User: My target is a rhodanese-like domain-containing protein from Dasania marina: MKYPHVVSSVTPVQAKTLINSHDYSYLDVRTREEFSEGNVGGSVNIPLYFSIAIEEQLNNDFIADVAGVFERDSLIVVACKSGARSLAACELMLNAGFSGVVNMRGGFFGLRCDKTGAVIDKGWLDYYL

The starting design is a 63-residue minibinder: MNLKLKKFLKENMKADLLPDETIELFETYLKDHGLSADEFVELAKKDFKKGKKIFRKFWKIYI

This is the structural model for those sequences.
């Protein structure tokens, strides 16, 4: 690799359009526990981390797991809780040749400033309950 | 983006899987909590447990 791939990001509104009208799949890279507590119907769960504790539980088989479900040219919206894990997942997937991936900014729950509560990015639940 | 912070995190916090945008978010988090990126690196070099605790708190909130 001579330079990093640029990850394209979309809002949850754009993601829903891609899924509903353009044959995109929703890939949820949250932990199995997070997924079990609430998720987007019809989504696929392949955890990037097995635990949200810092860095302890990275899924070293993540790309192999993705390749077991998706083709390299599959169209995929990648999402997590807030958009951060899914951005990293997109970088890994692009480097592995998955050319049709986009990151969903704000993820399932949204990204908010911890000090003020101000919305940085709205999440799927902010739009679609 | 503070390159000194990026290097420190990648070498010391197992942050190789950490996009630049997420490092920038951590810089913003530090600023909101009264630390520049340079101040954080100096603090964490002197007291790694404290630096790791700050990074772990960021991680749990935002990642």
């Amino acid at each position: 690799m001579k330079y990093p791939h640029v990850v394209s990001s979309v809002t949850p509104v754009q993601a829903k359009t891609l899924i509903n009208s353009h044959d995109y799949s929703y890939l949820d890279v949250r932990t199995r526990e997070e997924f079990s507590e609430g998720n987007v119907g019809g989504s696929v769960n392949i955890p990037l981390y097995f635990s949200i504790a810092i860095e302890e539980q990275l899924n070293n088989d993540f790309i192999a797991d993705v390749a077991g479900v998706f083709e390299r040219d599959s169209l995929i919206v990648v999402a997590c809780k807030s958009g951060a894990r899914s951005l990293a997942a997109c970088e890994l997937m692009l480097n592995a040749g998955f050319s049709g991936v986009v990151n969903m900014r704000g993820g399932f729950f949204g990204l908010r400033c911890d000090k003020t509560g101000a919305v940085i990015d709205k999440g799927w639940l902010d739009y679609y309950l | 983006m503070n390159l000194k912070l990026k290097k420190f995190l990648k070498e010391n916090m197992k942050a190789d899987l950490l996009p630049d945008e997420t490092i920038e978010l951590f810089e913003t988090y530090l600023k909101d909590h009264g630390l520049s990126a340079d101040e954080f690196v100096e603090l964490a070099k002197k007291d790694f447990k404290k630096g790791k605790k700050i990074f772990r708190k960021f991680w749990k909130i935002y990642i």

How does it sit?

Advisor: All structures and binding effects here are computational predictions, with no experimental measurements behind them. A binder loop lays Leu17 against the target's Leu48, Leu58, Ala88 and Leu92, and Pro19 against target Leu87, Ala88 and Glu91. From binder helix 2, Glu21 forms a salt bridge with target Arg105, while Tyr29 and His33 meet target Asp114. Binder helix 4 brings Trp59 to target Tyr49 and Tyr62 to target Leu111, Cys113 and Asp114. The backbone of binder residues 61 to 63 hydrogen-bonds to target Lys81, Ser82 and Arg85.

User: With that as the baseline, what do the binder mutations Y29W and D32F do?

Advisor: The mutant ranks far worse and has no reliable pose. In the baseline, helix 2 rests Tyr29 on target Asp114, with Asp32 grazing target Cys113 and Lys115. Two bulkier side chains may crowd this polar loop.

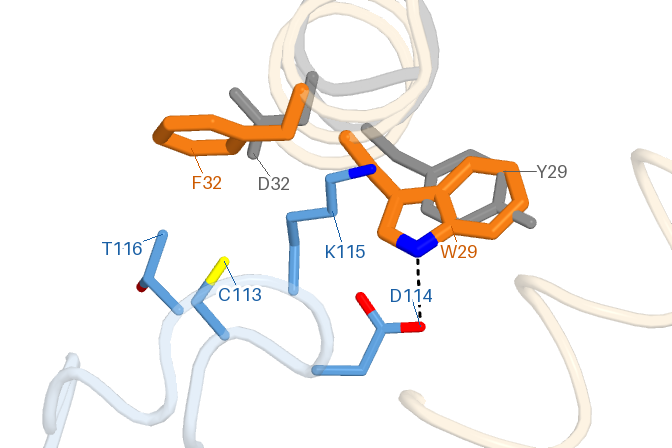
D32F and Y29W near target Cys113, Asp114 and Lys115, with old side chains gray, new ones orange and target residues blue. Throughout, dashed lines are the polar contacts of just the one model drawn; only those that persist from model to model count as bonds in the text.

User: What about L17K with Y62S?

Advisor: This is expected to be a much weaker binder, and its placement is uncertain. Lysine puts a charge where Leu17 meets a hydrophobic patch, and serine removes the ring lying on target Leu111. Either could be costly.

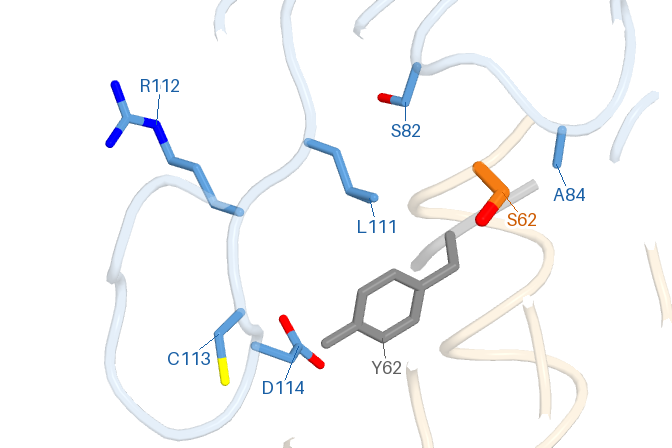
Y62S beside target Leu111, Cys113 and Asp114.

User: And E21D with F55Y?

Advisor: It scores below the baseline, without a dependable pose. Aspartate may be too short for Glu21's salt bridge to target Arg105. Phe55, in helix 4, only brushes target Glu55, so its share is unclear.

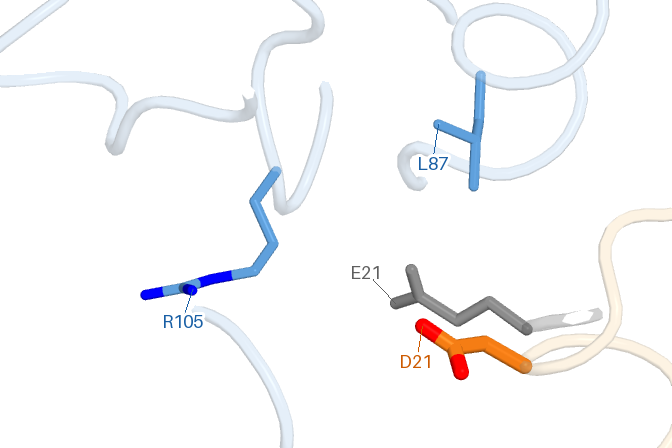
E21D with target Leu87 and Arg105.

User: How do K14E and P19R fare?

Advisor: They are expected to reduce affinity sharply, and the model cannot settle on a position. Loop residue Lys14 hardly meets the target, but Pro19 sits on a target helix, where a long, flexible arginine may fit poorly.

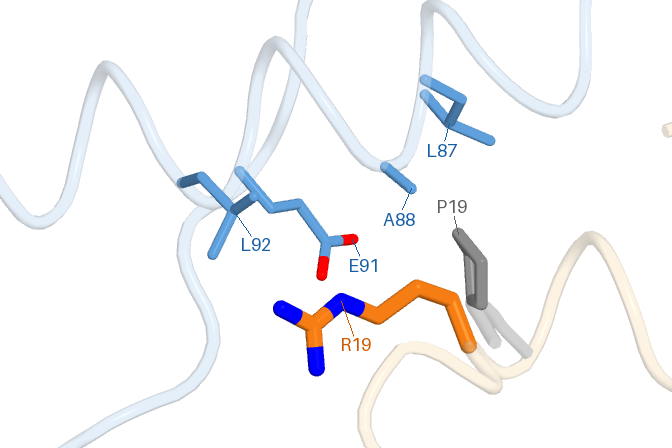
P19R against target Leu87, Ala88 and Glu91.

User: R56I with I63V?

Advisor: This mutant ranks better and becomes the baseline. Ile56, in helix 4, leans on target Ile54 as arginine did. The smaller terminal Val63 keeps its contacts with target Arg85 and adds a backbone hydrogen bond to target Ser82. That may help, although Pro19 and Glu21 lose some packing.

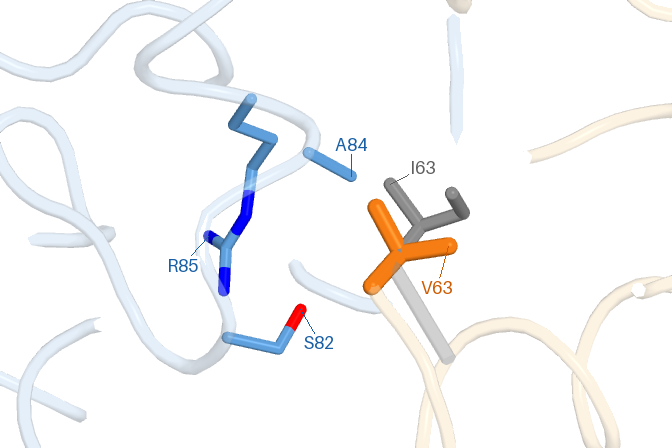
I63V beside target Ser82, Ala84 and Arg85.

User: What happens with D16Y and D32N?

Advisor: The pair is expected to enhance affinity greatly, and both carry forward. Asp16 has no stable partner, whereas Tyr16 reaches from the loop to lie on target Glu56 and hydrogen-bond to the backbone of target Ile54. Leu17 gains a backbone bond to target Tyr49, while Val63 loses its bond to target Ser82. Asn32 sits more loosely against target Lys115 than aspartate does. A better-anchored loop is a plausible explanation, but neither mutation is tested alone.

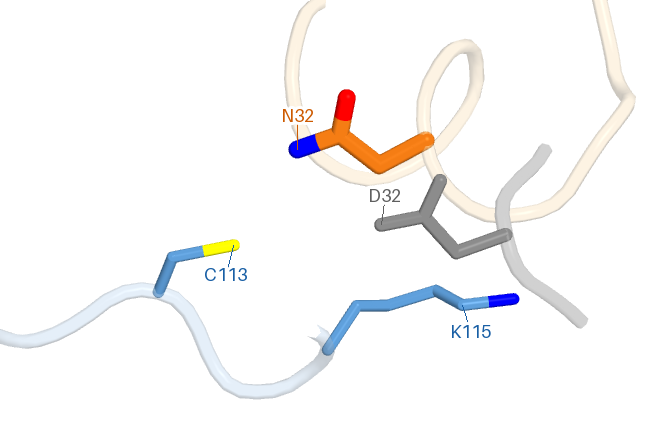
D32N near target Cys113 and Lys115.

User: A15V with L17F?

Advisor: That scores far below the new baseline, with no trustworthy pose. Ala15 only skims the target while Leu17 nestles into it, so enlarging both may keep the loop from seating.

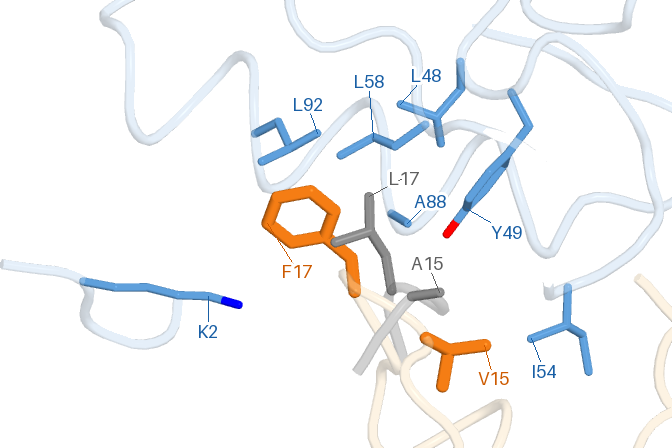
L17F and A15V near target Leu48, Tyr49, Leu58 and Leu92.

User: What if Y16N is paired with N32D?

Advisor: A much weaker binder is expected. Asn16 loses tyrosine's contacts, and Leu17 gives up target Leu48, Tyr49 and Ala88. Asp32 regains its packing on target Lys115, and other contacts appear, without compensating. This fits a role for Tyr16 in holding the loop, though position 32 could matter too.

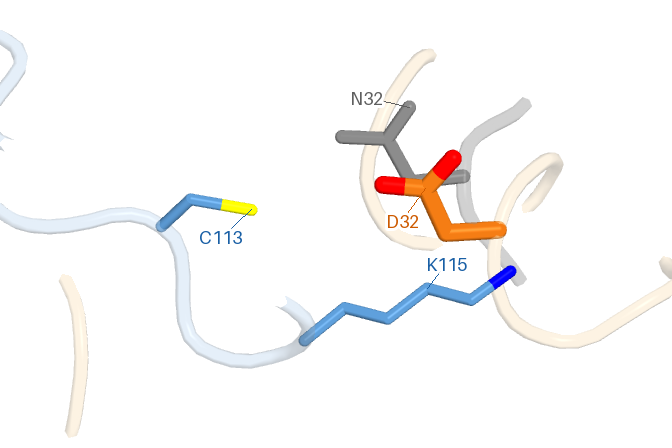
N32D near target Cys113 and Lys115.

User: How about L17F with E21D?

Advisor: It ranks far worse. Phe17 retains only target Leu58 and Leu92, suggesting that a rigid ring fits the patch less well than leucine. The shorter Asp21 loses both the salt bridge to target Arg105 and the packing on target Leu87.

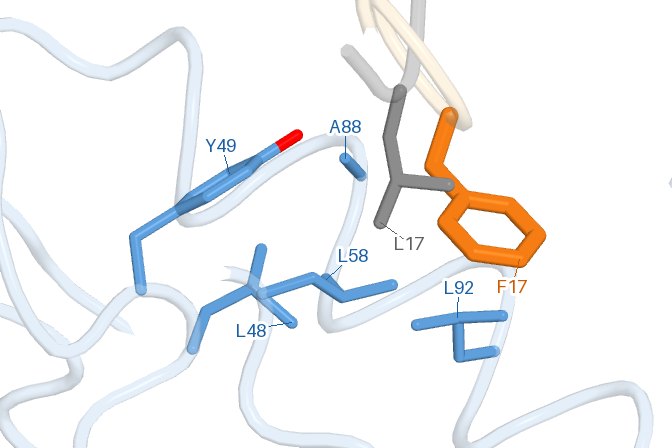
L17F among target Leu48, Tyr49, Leu58, Ala88 and Leu92.

User: P19N and Y29K?

Advisor: Together they are expected to reduce affinity substantially, and the pose is unresolved. Asparagine lacks proline's compact, nonpolar ring. Lysine might seem suited to target Asp114, but it removes the aromatic surface Tyr29 rests there.

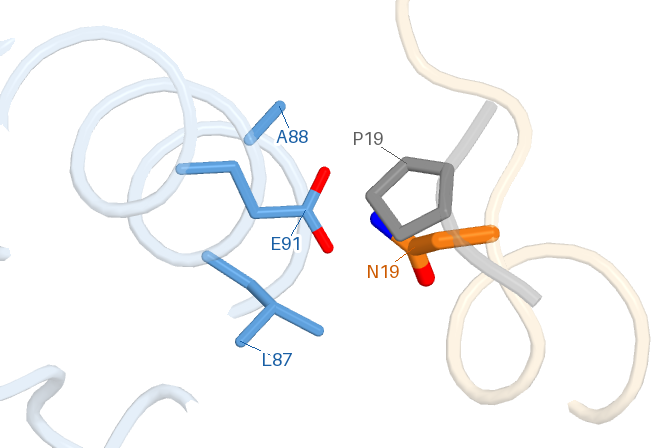
P19N near target Leu87, Ala88 and Glu91.

User: What do L17M and V63N do?

Advisor: The mutant scores far below the baseline. Met17 keeps the backbone bond to target Tyr49 but packs only against target Leu92. Polar Asn63 keeps its backbone bond to target Arg85 but loses valine's packing there and on target Ala84. Lys60's backbone bond to target Lys81 also goes. Both mutated sites seem to favor a branched, nonpolar shape.

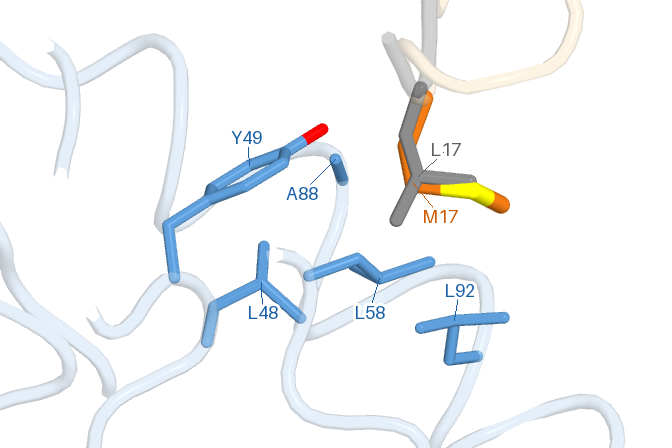
L17M among target Leu48, Tyr49, Leu58, Ala88 and Leu92.

User: And A15V with K60E?

Advisor: This ranks much worse. Val15 gains contact with target Ile54, but Leu17 loses its bond to target Tyr49, perhaps because the loop shifts. In helix 4, Glu60 keeps the backbone bond to target Lys81 while losing lysine's packing on target Ala53.

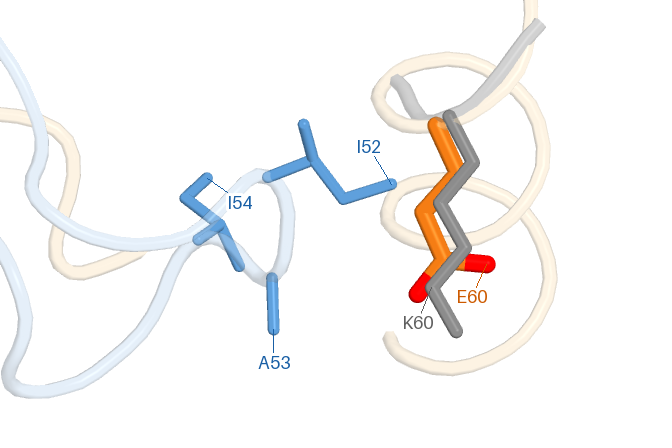
K60E beside target Ile52, Ala53 and Ile54.

User: Y29L with Y62F?

Advisor: It is expected to be a far weaker binder, with no credible placement. Both tyrosines meet target Asp114. Leucine removes one ring, and phenylalanine lacks the hydroxyl that likely supplies Tyr62's hydrogen bonds to that aspartate.

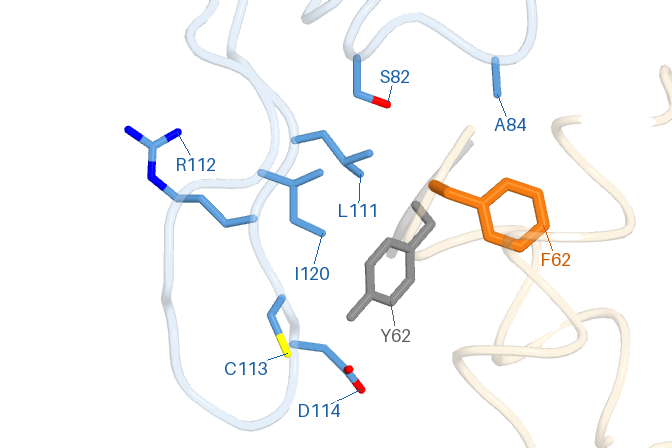
Y62F beside target Leu111, Cys113 and Asp114.

User: How does K60P with I61V compare?

Advisor: It scores far below the baseline, and its pose is uncertain. Both original residues bond to target Lys81 through their backbones. Proline has no amide hydrogen and may distort the end of helix 4, while valine offers target Asp114 less surface.

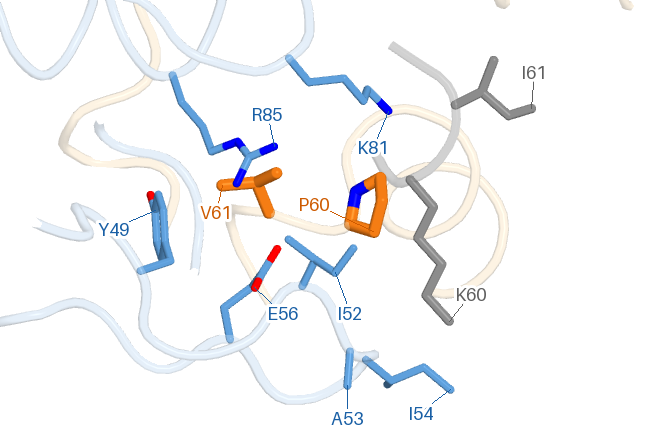
I61V and K60P, laid onto the baseline's pose, near target Ala53, Lys81 and Arg85.

User: What about A15G with I56R?

Advisor: This is expected to be a stronger binder and becomes the baseline. Gly15, like alanine, makes only glancing contact, but may let the loop relax. The restored Arg56 hydrogen-bonds to the backbone of target Ile54 in place of isoleucine's packing. Since both R56I and its reversal appear in improved mutants, neither residue is clearly preferable.

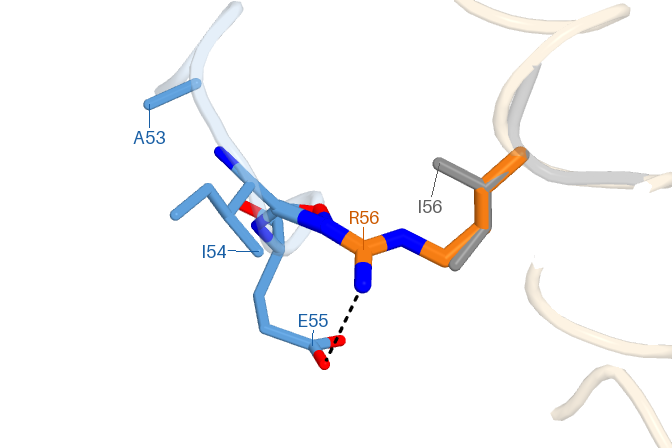
I56R near target Ala53, Ile54 and Glu55.

User: L17I with I61V?

Advisor: The mutant ranks worse. Ile17 keeps most of leucine's contacts but misses target Leu48, possibly because it branches closer to the backbone. Val61 keeps isoleucine's partners, and Arg56 gains a salt bridge to target Glu56 without rescuing the design.

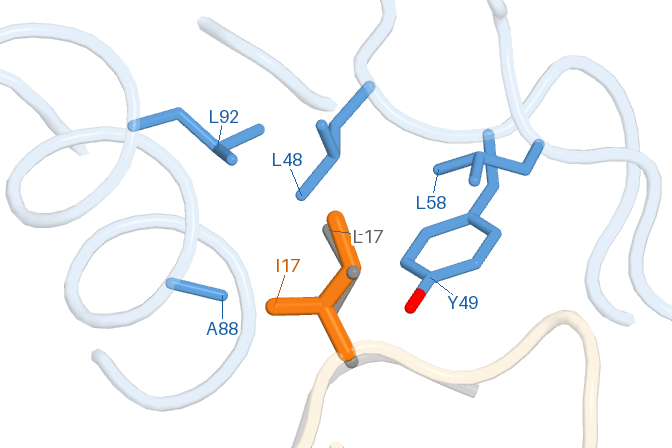
L17I among target Leu48, Tyr49, Leu58, Ala88 and Leu92.

User: And Y29V with I61V?

Advisor: These are expected to reduce affinity considerably. Neither valine packs on target Asp114, probably for lack of reach. New polar contacts from Gly15, Arg56 and Lys60 do not make up the difference.

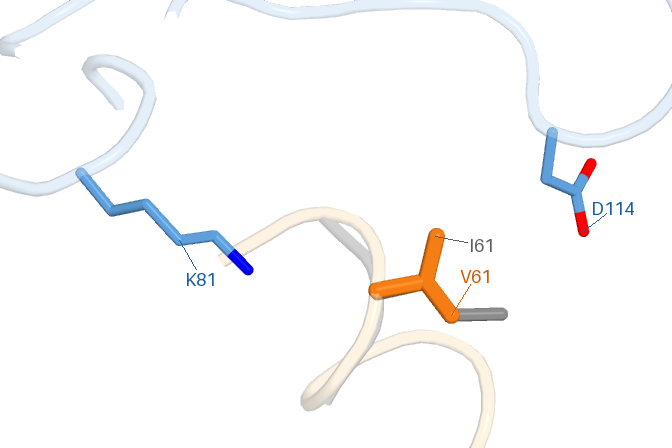
I61V with target Lys81 and Asp114.

User: N32D with Y62F?

Advisor: It scores far below the baseline. Phe62 still lies on target Leu111 and Asp114, but loses both hydrogen bonds to Asp114 and the contact with target Cys113. Asp32 gains a backbone bond to target Lys115. The missing hydroxyl is a likely cause, though the added charge may contribute.

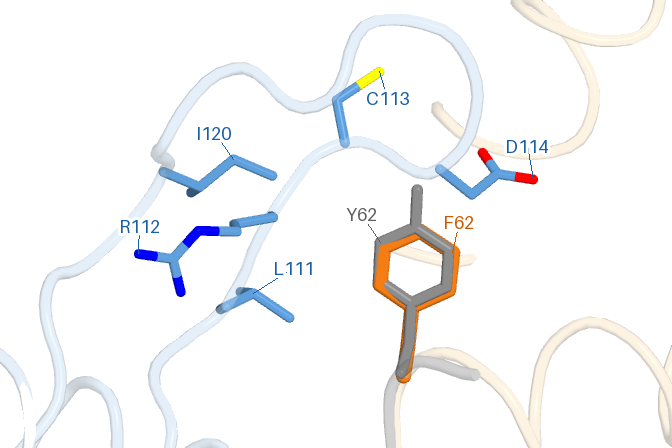
Y62F beside target Leu111, Cys113 and Asp114.

User: Which design is best overall, and what does this target want?

Advisor: The best carries A15G, D16Y, D32N and I63V, with Arg56 as at the start. It ranks far better than the starting design and has a confidently predicted interface: MNLKLKKFLKENMKGYLLPDETIELFETYLKNHGLSADEFVELAKKDFKKGKKIFRKFWKIYV

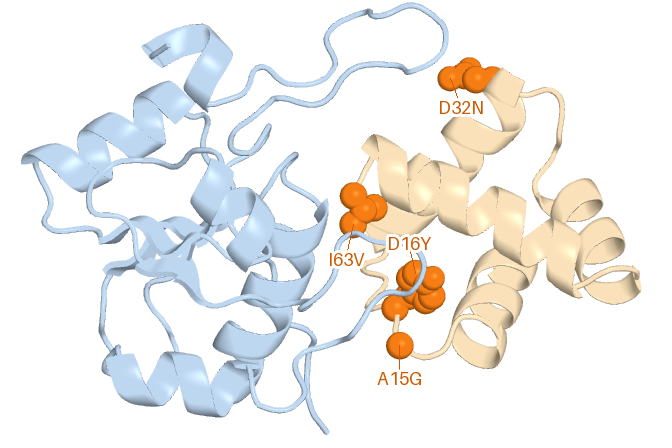
The final complex, with the target pale blue, the binder pale orange and side chains that differ from the start as orange spheres.

Because mutations come in pairs, individual preferences are inferences. In the binder's loop, the predictions favor leucine at 17 for the target's hydrophobic patch, flanked by a tiny residue at 15, tyrosine at 16 against target Glu56, and proline at 19. Position 21 appears to need glutamate's length to reach target Arg105.

Around target Asp114, they favor Tyr29, Ile61 and Tyr62 with its hydroxyl, alongside the untested His33 and a neutral Asn32. Lys60 through Val63 should keep their backbone bonds to target Lys81, Ser82 and Arg85, with a small nonpolar side chain at the tip.

The predictions argue against bulk at 15, proline or glutamate at 60, and shorter side chains facing target Asp114 or Arg105. Even conservative swaps of Leu17 or Tyr62 appear only in mutants that rank worse.